The starting design is a 93-residue minibinder, set against an XRE family transcriptional regulator from Corynebacterium.

Target sequence: MTVNEKRGGDSVSYAVKVKREQMNELRRLTRKNETEMAKTIGVSRGTYRRAMEGENVSAAFIAGASLGFQVPFDSLFYTVETATKQAA

Starting binder: NEEEEEEEIEVEVADDDDDELNTEELIKKYKKYYKVFKKLAKQYGPQLEELIKKMKKALEEKNIKAIQKLVIKIAVLIIILRRRRRRKKKEEE

Computed backbone of the complex, before any changes:
């Protein structure tokens, strides 16, 4: 796959997800339970749990985690491609 | 030197339906995060500069939807660029 599906109306769409193991390690290092993690990030416990189970995260989640834990956000998040033309 | 198209990254914006902050508190949070992005963008050069300018404008307009979209776009691009820089450093060793 050396050729991107170049510009032609179809571009790659990206979403951001939590690195689950890294977030759990951060929780252990900060001595927080899940409720406290969610509060630090500024989201509900349900939103935190859904992120830990692999759902796409919001801008508020990314900003809250980055500001609240003061770590490089890419240590806690990764990107996935969500749309490709004729994905193989 | 523009080797890539700066506005061709599309992102999925996740719903944030349970935030506990009102609009002014969200703007304040995003203003703090804008400063983080602006500092990081200095490390990656002009590829992020256009998006950072759009984020500043969206903050001034208090356009939450635009801010959310831009936060995701900038985050994605930084992740990709950090991966490239790490790979390049490894090749130089």

Every structure and binding effect described here is computed, and none is an experimental measurement.

The binder meets the target with a loop and two helices. In the loop, Glu10 and Glu12 form backbone hydrogen bonds with Tyr14 on a target strand. Helix 1 lays Lys29, Tyr30 and Tyr33 across the target helix running from Ala59 to Leu67. Helix 3 turns nonpolar side chains toward target Tyr14, Ala59 and Phe73, and its Arg82 forms a salt bridge with target Asp74. Each variant below mutates the binder and is compared with the parent, the best design up to that point.

## Position 11

What happens if we change valine 11 to serine in the binder's loop?

Prediction: The variant ranks far lower, and the parent stays. Val11 only grazes target Ser13 and Tyr14, yet with serine even that contact goes and the binder shifts. Neighbouring Glu10 loses its contact with target Ser13 and its backbone hydrogen bond to Tyr14, while binder Glu12 loses a hydrogen bond to target Asn56. Valine favors an extended backbone, so it may hold this segment in shape for pairing.

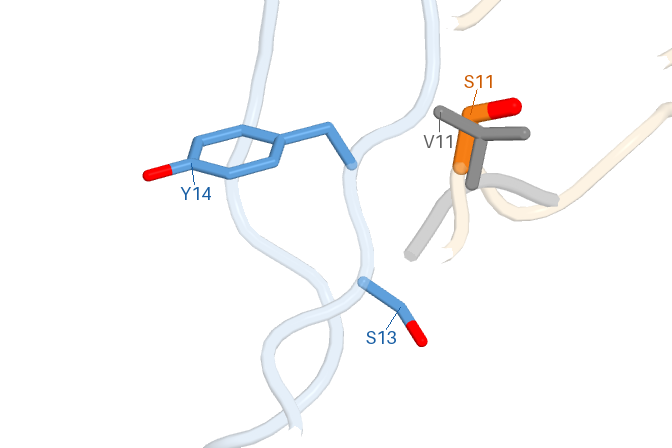
Valine 11 to serine beside target Ser13 and Tyr14, with the old side chain gray, the new one orange and target residues blue. These views use one predicted model apiece and draw its polar contacts as dashes; the text goes by what most predictions agree on, which may be fewer bonds.

## Positions 71 and 75

How does helix 3 respond to valine 71 to methionine together with alanine 75 to leucine?

Prediction: The pair is predicted to impair binding and is dropped. Met71 still meets target Ala59, and Leu75 reaches beyond target Phe73 to Ala59 and Ile62. The binder's loop trades some contacts, while its Lys29 loses a hydrogen bond to target Ile41 and its Tyr30 leaves target Ala59. The added bulk may unsettle helix 1, though neither mutation can be singled out.

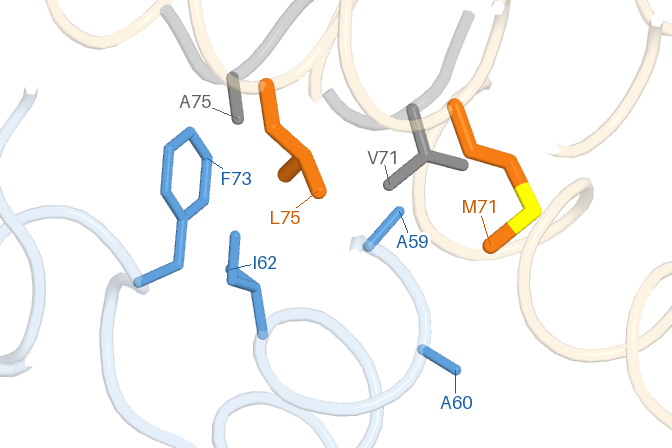
Valine 71 to methionine and alanine 75 to leucine, with target Ala59, Ala60, Ile62 and Phe73.

## Positions 40 and 68

What about leucine 40 to isoleucine in helix 1, plus glutamine 68 to methionine in helix 3?

Prediction: This is a predicted loss, so neither is kept. Met68 touches target Ala59 as glutamine does, but Ile40 gives up leucine's contact with target Phe73. Branching closer to the backbone may leave isoleucine poorly shaped to reach that ring, although Met68 could also contribute to the loss.

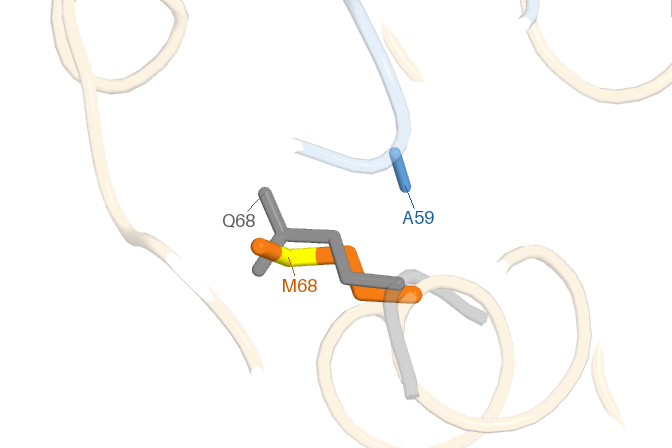
Glutamine 68 to methionine beside target Ala59.

## Position 45

Does glycine 45 to proline, in the loop after helix 1, make a difference?

Prediction: The mutation is predicted to be neutral, and the parent stands. Proline restricts the backbone far more than glycine, but neither residue holds a contact with the target.

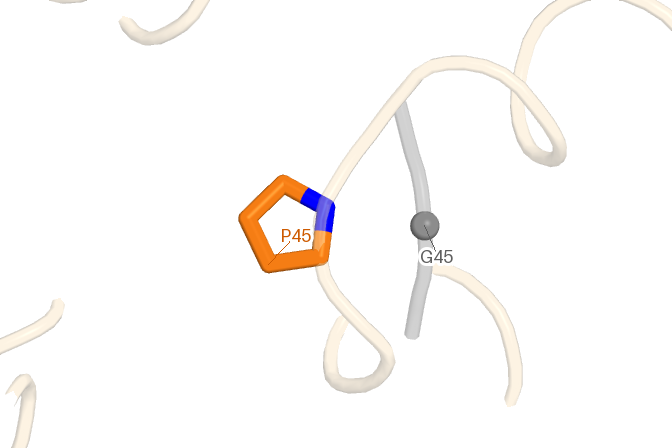
Glycine 45 to proline, with no target residue near enough to draw.

## Position 29

What follows from lysine 29 to leucine in helix 1?

Prediction: It is predicted to improve binding, and this variant becomes the parent. Lys29 donates a hydrogen bond to the backbone of target Ile41 and lies against Ala63 and Gly64. Leu29 forgoes that bond and rests on target Ala60 and Ala63. These small nonpolar residues plausibly suit leucine better than a flexible, charged chain that is costly to shield from water.

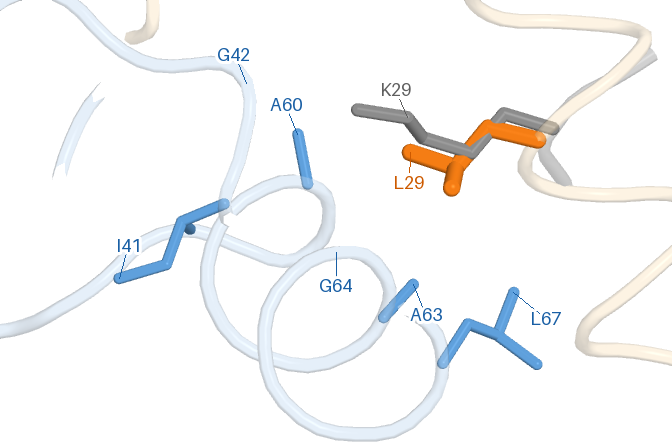
Lysine 29 to leucine, with target residues including Ile41, Ala60, Ala63 and Gly64.

## Positions 14 and 20

In the binder's loop, what do alanine 14 to valine and glutamate 20 to glutamine do together?

Prediction: They rank about level with the parent and are not retained. Val14 extends from target Ser58 to Asn56 and Val57, while Gln20 adds target Ser44 to Gly42 and Val43. Touching more residues need not bring a predicted gain.

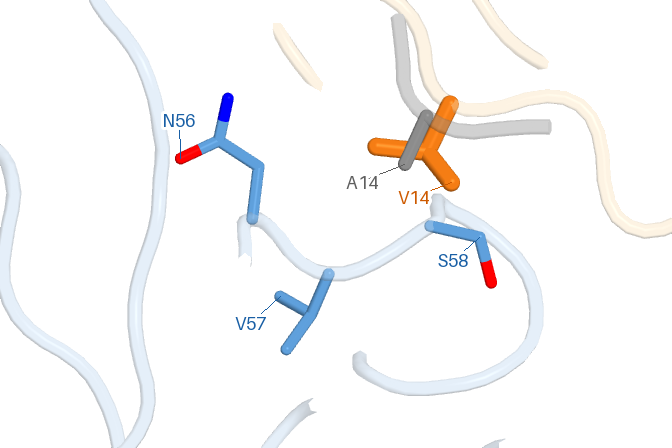
Alanine 14 to valine beside target Asn56, Val57 and Ser58.

## Position 16

What if we remove a loop charge with aspartate 16 to asparagine?

Prediction: The change is predicted to be harmless, but brings no gain, so Asp16 remains. Aspartate skims target Ser58 and Ala60, and asparagine skims Thr47, Arg50 and Ser58. Such faint contacts probably contribute little either way.

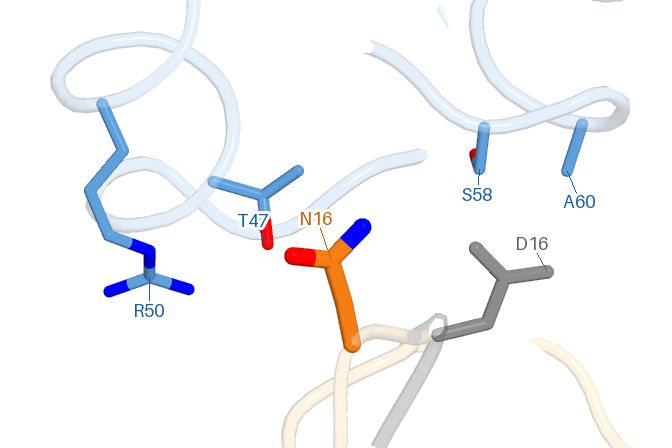
Aspartate 16 to asparagine, with target Thr47, Arg50, Ser58 and Ala60.

## Positions 76 and 82

How do valine 76 to methionine and arginine 82 to lysine fare in helix 3?

Prediction: Together they are predicted to be strongly deleterious, and both are discarded. Met76 keeps target Tyr14 and Thr79 and adds Val16, while Lys82 preserves the salt bridge to target Asp74. Elsewhere, however, binder Phe37, Ile79 and Ile80 lose target Phe73, Tyr78 and Tyr14, respectively. The longer methionine may wedge the surfaces apart, but its effect cannot be separated from the lysine's.

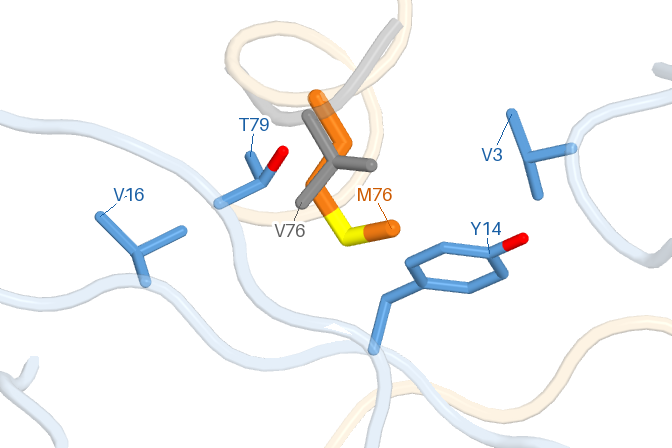
Valine 76 to methionine among target Val3, Tyr14, Val16 and Thr79.

## Position 47

What is the effect of glutamine 47 to alanine in helix 2?

Prediction: Predicted binding is essentially unchanged, and the parent is kept. Neither side chain engages the target consistently, so trimming this one removes little from the interface.

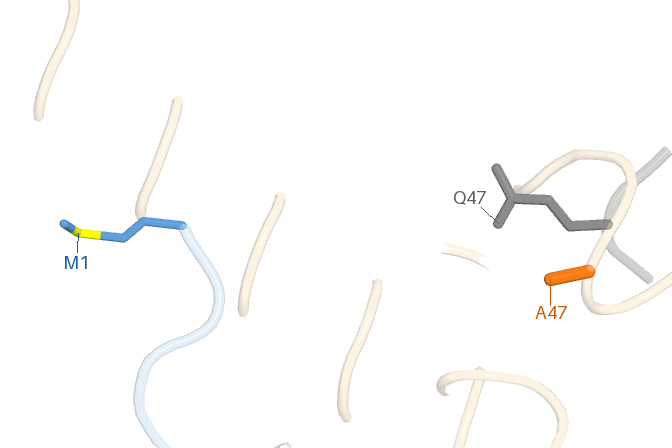
Glutamine 47 to alanine, with target Met1.

## Position 10

Where the binder's loop pairs with the target strand, what does glutamate 10 to glutamine do?

Prediction: It ranks about the same, so Glu10 stays. Both residues lie against target Ser13 and hydrogen-bond to Tyr14. That bond joins backbone atoms, which may explain why the charge is dispensable.

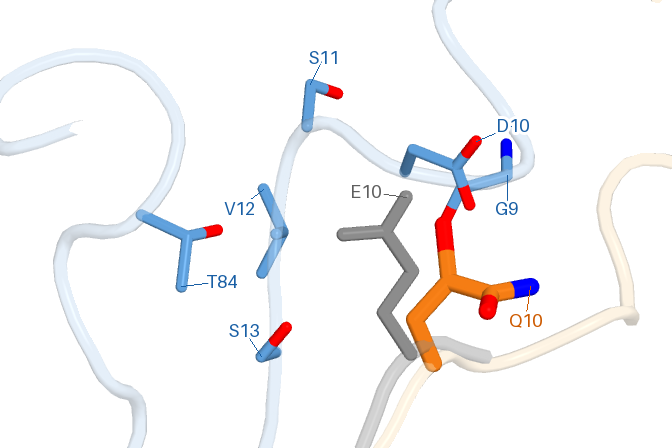
Glutamate 10 to glutamine near target residues including Ser11, Val12 and Ser13.

## Positions 33 and 75

What should we expect from tyrosine 33 to phenylalanine in helix 1, with alanine 75 to valine in helix 3?

Prediction: The pair is predicted to be beneficial and joins Leu29 in the new parent. Phe33 retains tyrosine's contacts with target Ala63, Ser66 and Leu67 and adds Ile62 and Phe73. Val75 keeps target Phe73 and also reaches Ile62. Shedding a hydroxyl and adding modest bulk probably fits this hydrophobic patch more snugly, though the credit belongs to the pair. Leu75 also reaches target Ile62 in a lower-ranking variant, so that contact alone guarantees nothing.

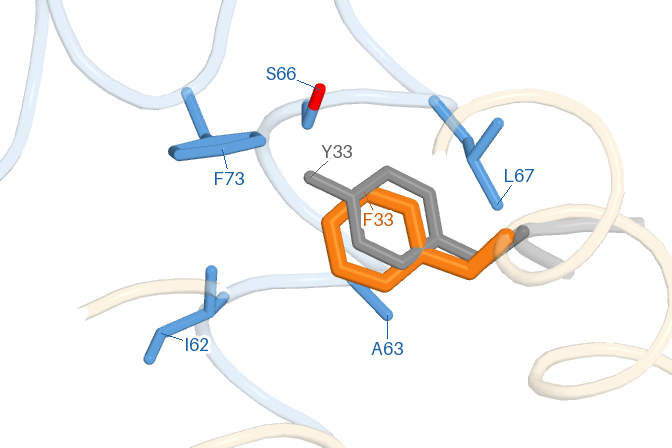
Tyrosine 33 to phenylalanine, with target Ile62, Ala63, Ser66, Leu67 and Phe73.

## Position 90

Near the end of helix 3, what comes of lysine 90 to leucine?

Prediction: There is no clear predicted gain or loss, and Lys90 stays. Unlike the same substitution at position 29, this one has no lasting contact with the target before or after.

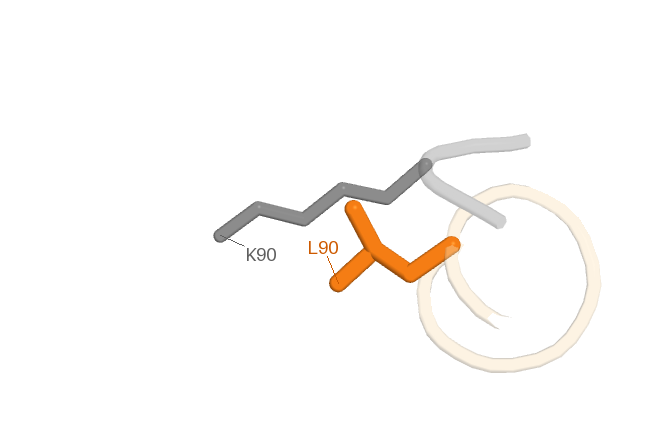
Lysine 90 to leucine, with the old binder overlaid on the new pose and no target residue close enough to show.

## Position 72

How does isoleucine 72 to methionine in helix 3 compare with the parent?

Prediction: The two rank about equally, and isoleucine is retained. Met72 keeps target Val16 and Ala59 and adds Ile62. The cost of ordering a more flexible side chain may offset the extra contact.

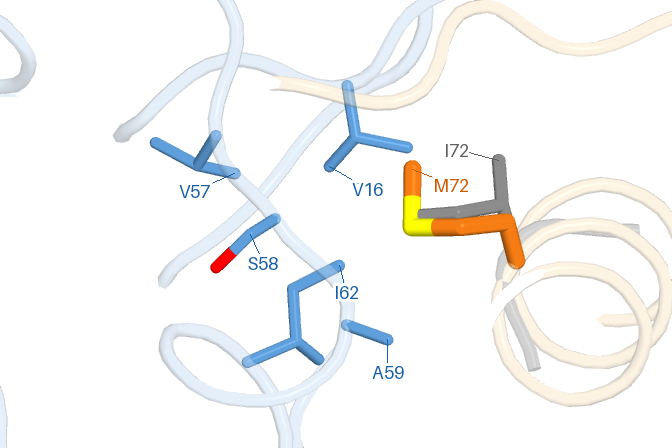
Isoleucine 72 to methionine near target residues including Val16, Ala59 and Ile62.

## Positions 12 and 14

What if the loop takes both glutamate 12 to glutamine and alanine 14 to valine?

Prediction: The combination is predicted to be neutral and is left behind. Gln12 loses the contact and hydrogen bond with target Thr82, picks up Ala15 and preserves the backbone bond to Tyr14. Val14 touches target Asn56, Val57 and Ser58, as alanine does in this parent. The backbone pairing seems to matter more than these side chains.

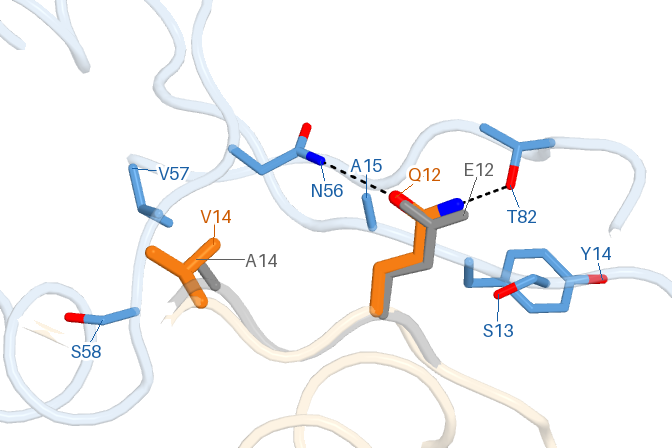
Glutamate 12 to glutamine and alanine 14 to valine, with target residues including Tyr14, Ala15, Asn56 and Thr82.

## Position 16 again

With Phe33 and Val75 now in the binder, how does aspartate 16 to asparagine fare?

Prediction: Again the ranking hardly moves, and the parent stands. Here Asp16 rests against target Thr47, while Asn16 makes no stable contact, suggesting that this interaction adds little.

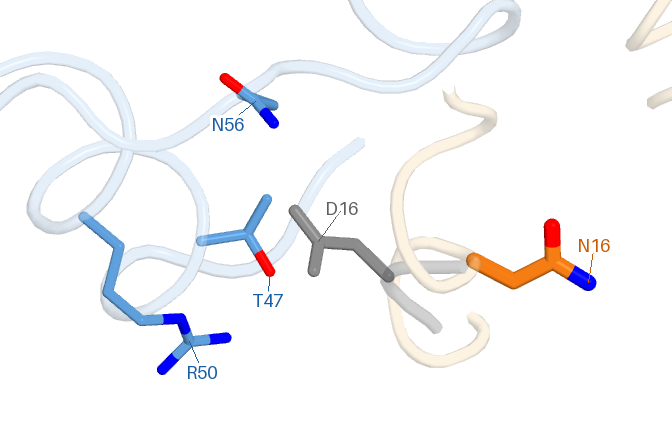
Aspartate 16 to asparagine, with target Thr47, Arg50 and Asn56.

## Position 79

What happens when isoleucine 79 to alanine shortens a side chain on helix 3?

Prediction: The mutation is predicted to be harmless, though it offers no advantage and is not adopted. Binder Ile79 touches target Phe73, Tyr78 and Thr79, whereas alanine reaches only the threonine. The contacts do not explain why leaving the aromatic residues costs so little.

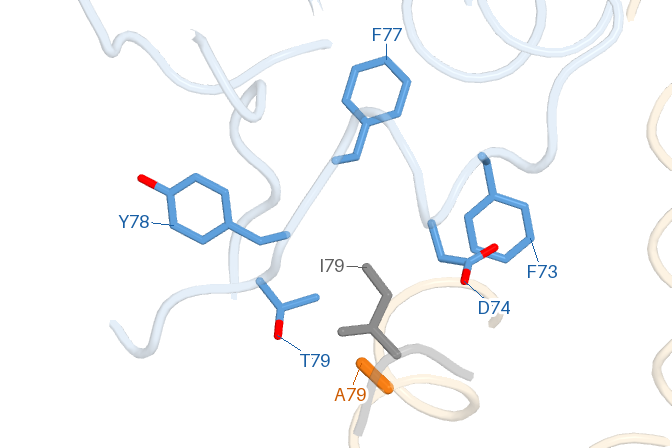
Isoleucine 79 to alanine near target residues including Phe73, Tyr78 and Thr79.

## Position 18

What does the longer reach of aspartate 18 to glutamate do in the loop?

Prediction: The variant ranks alongside the parent, which is kept. Asp18 only brushes target Val43, Thr47 and Ser58, while Glu18 settles against target Ser44 with a hydrogen bond. That bond may simply replace one made with water.

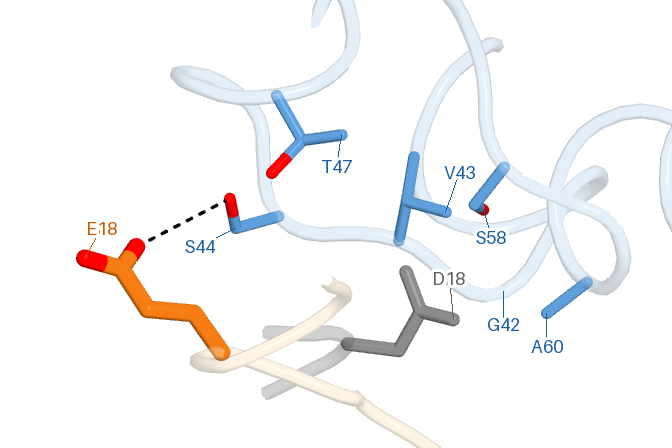
Aspartate 18 to glutamate near target residues including Val43, Ser44, Thr47 and Ser58.

## Position 33

How does helix 1 take phenylalanine 33 to arginine?

Prediction: The result is a large predicted loss, so Phe33 remains. Arg33 still meets target Ala63 and Leu67 but loses Ile62, Ser66 and Phe73, and binder Leu40 also parts from target Phe73. A charged group is probably a poor substitute for an aromatic ring on this nonpolar surface.

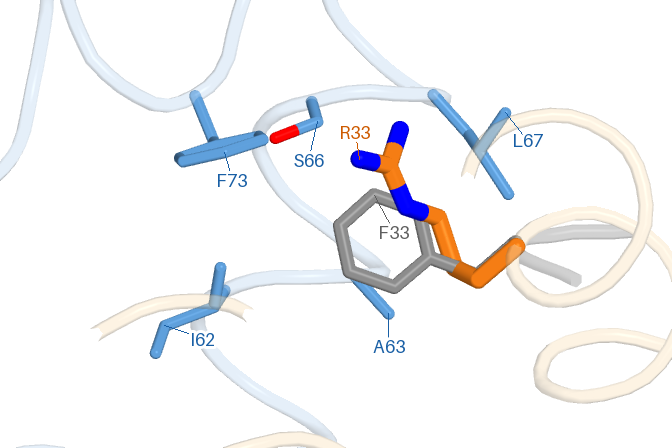
Phenylalanine 33 to arginine, with target Ile62, Ala63, Ser66, Leu67 and Phe73.

## What the predictions favor

The best design carries lysine 29 to leucine, tyrosine 33 to phenylalanine and alanine 75 to valine. It ranks far higher than the start, and its interface is modelled with confidence.

Final binder: NEEEEEEEIEVEVADDDDDELNTEELIKLYKKFYKVFKKLAKQYGPQLEELIKKMKKALEEKNIKAIQKLVIKIVVLIIILRRRRRRKKKEEE

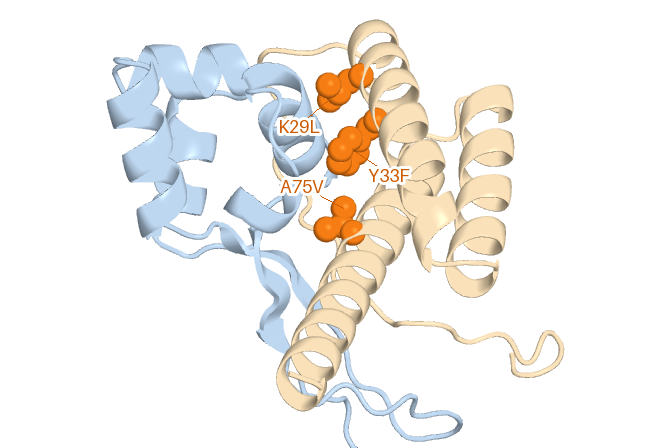
The final complex, with the target pale blue, the binder pale orange and side chains that differ from the start as orange spheres.

The predictions favor a well-fitted hydrophobic face over target Ala60, Ile62, Ala63, Leu67 and Phe73. The binder supplies it with leucine at 29 and the combination of phenylalanine at 33 and valine at 75, flanked by Tyr30, Phe37 and Leu40. They also favor backbone pairing with target Tyr14, with valine at binder position 11 and either glutamate or glutamine at 10 and 12. Along helix 3, the safer choices are compact valines at 71 and 76 and arginine at 82, opposite target Asp74.

The clearest things to avoid in the binder are serine at 11 and arginine at 33. The pairs Met71 with Leu75, Ile40 with Met68, and especially Met76 with Lys82 are also predicted to be harmful. Extra loop contacts and mutations away from the interface bring little, and the predicted gains come from nonpolar side chains that fit the target's helical patch without displacing their neighbours.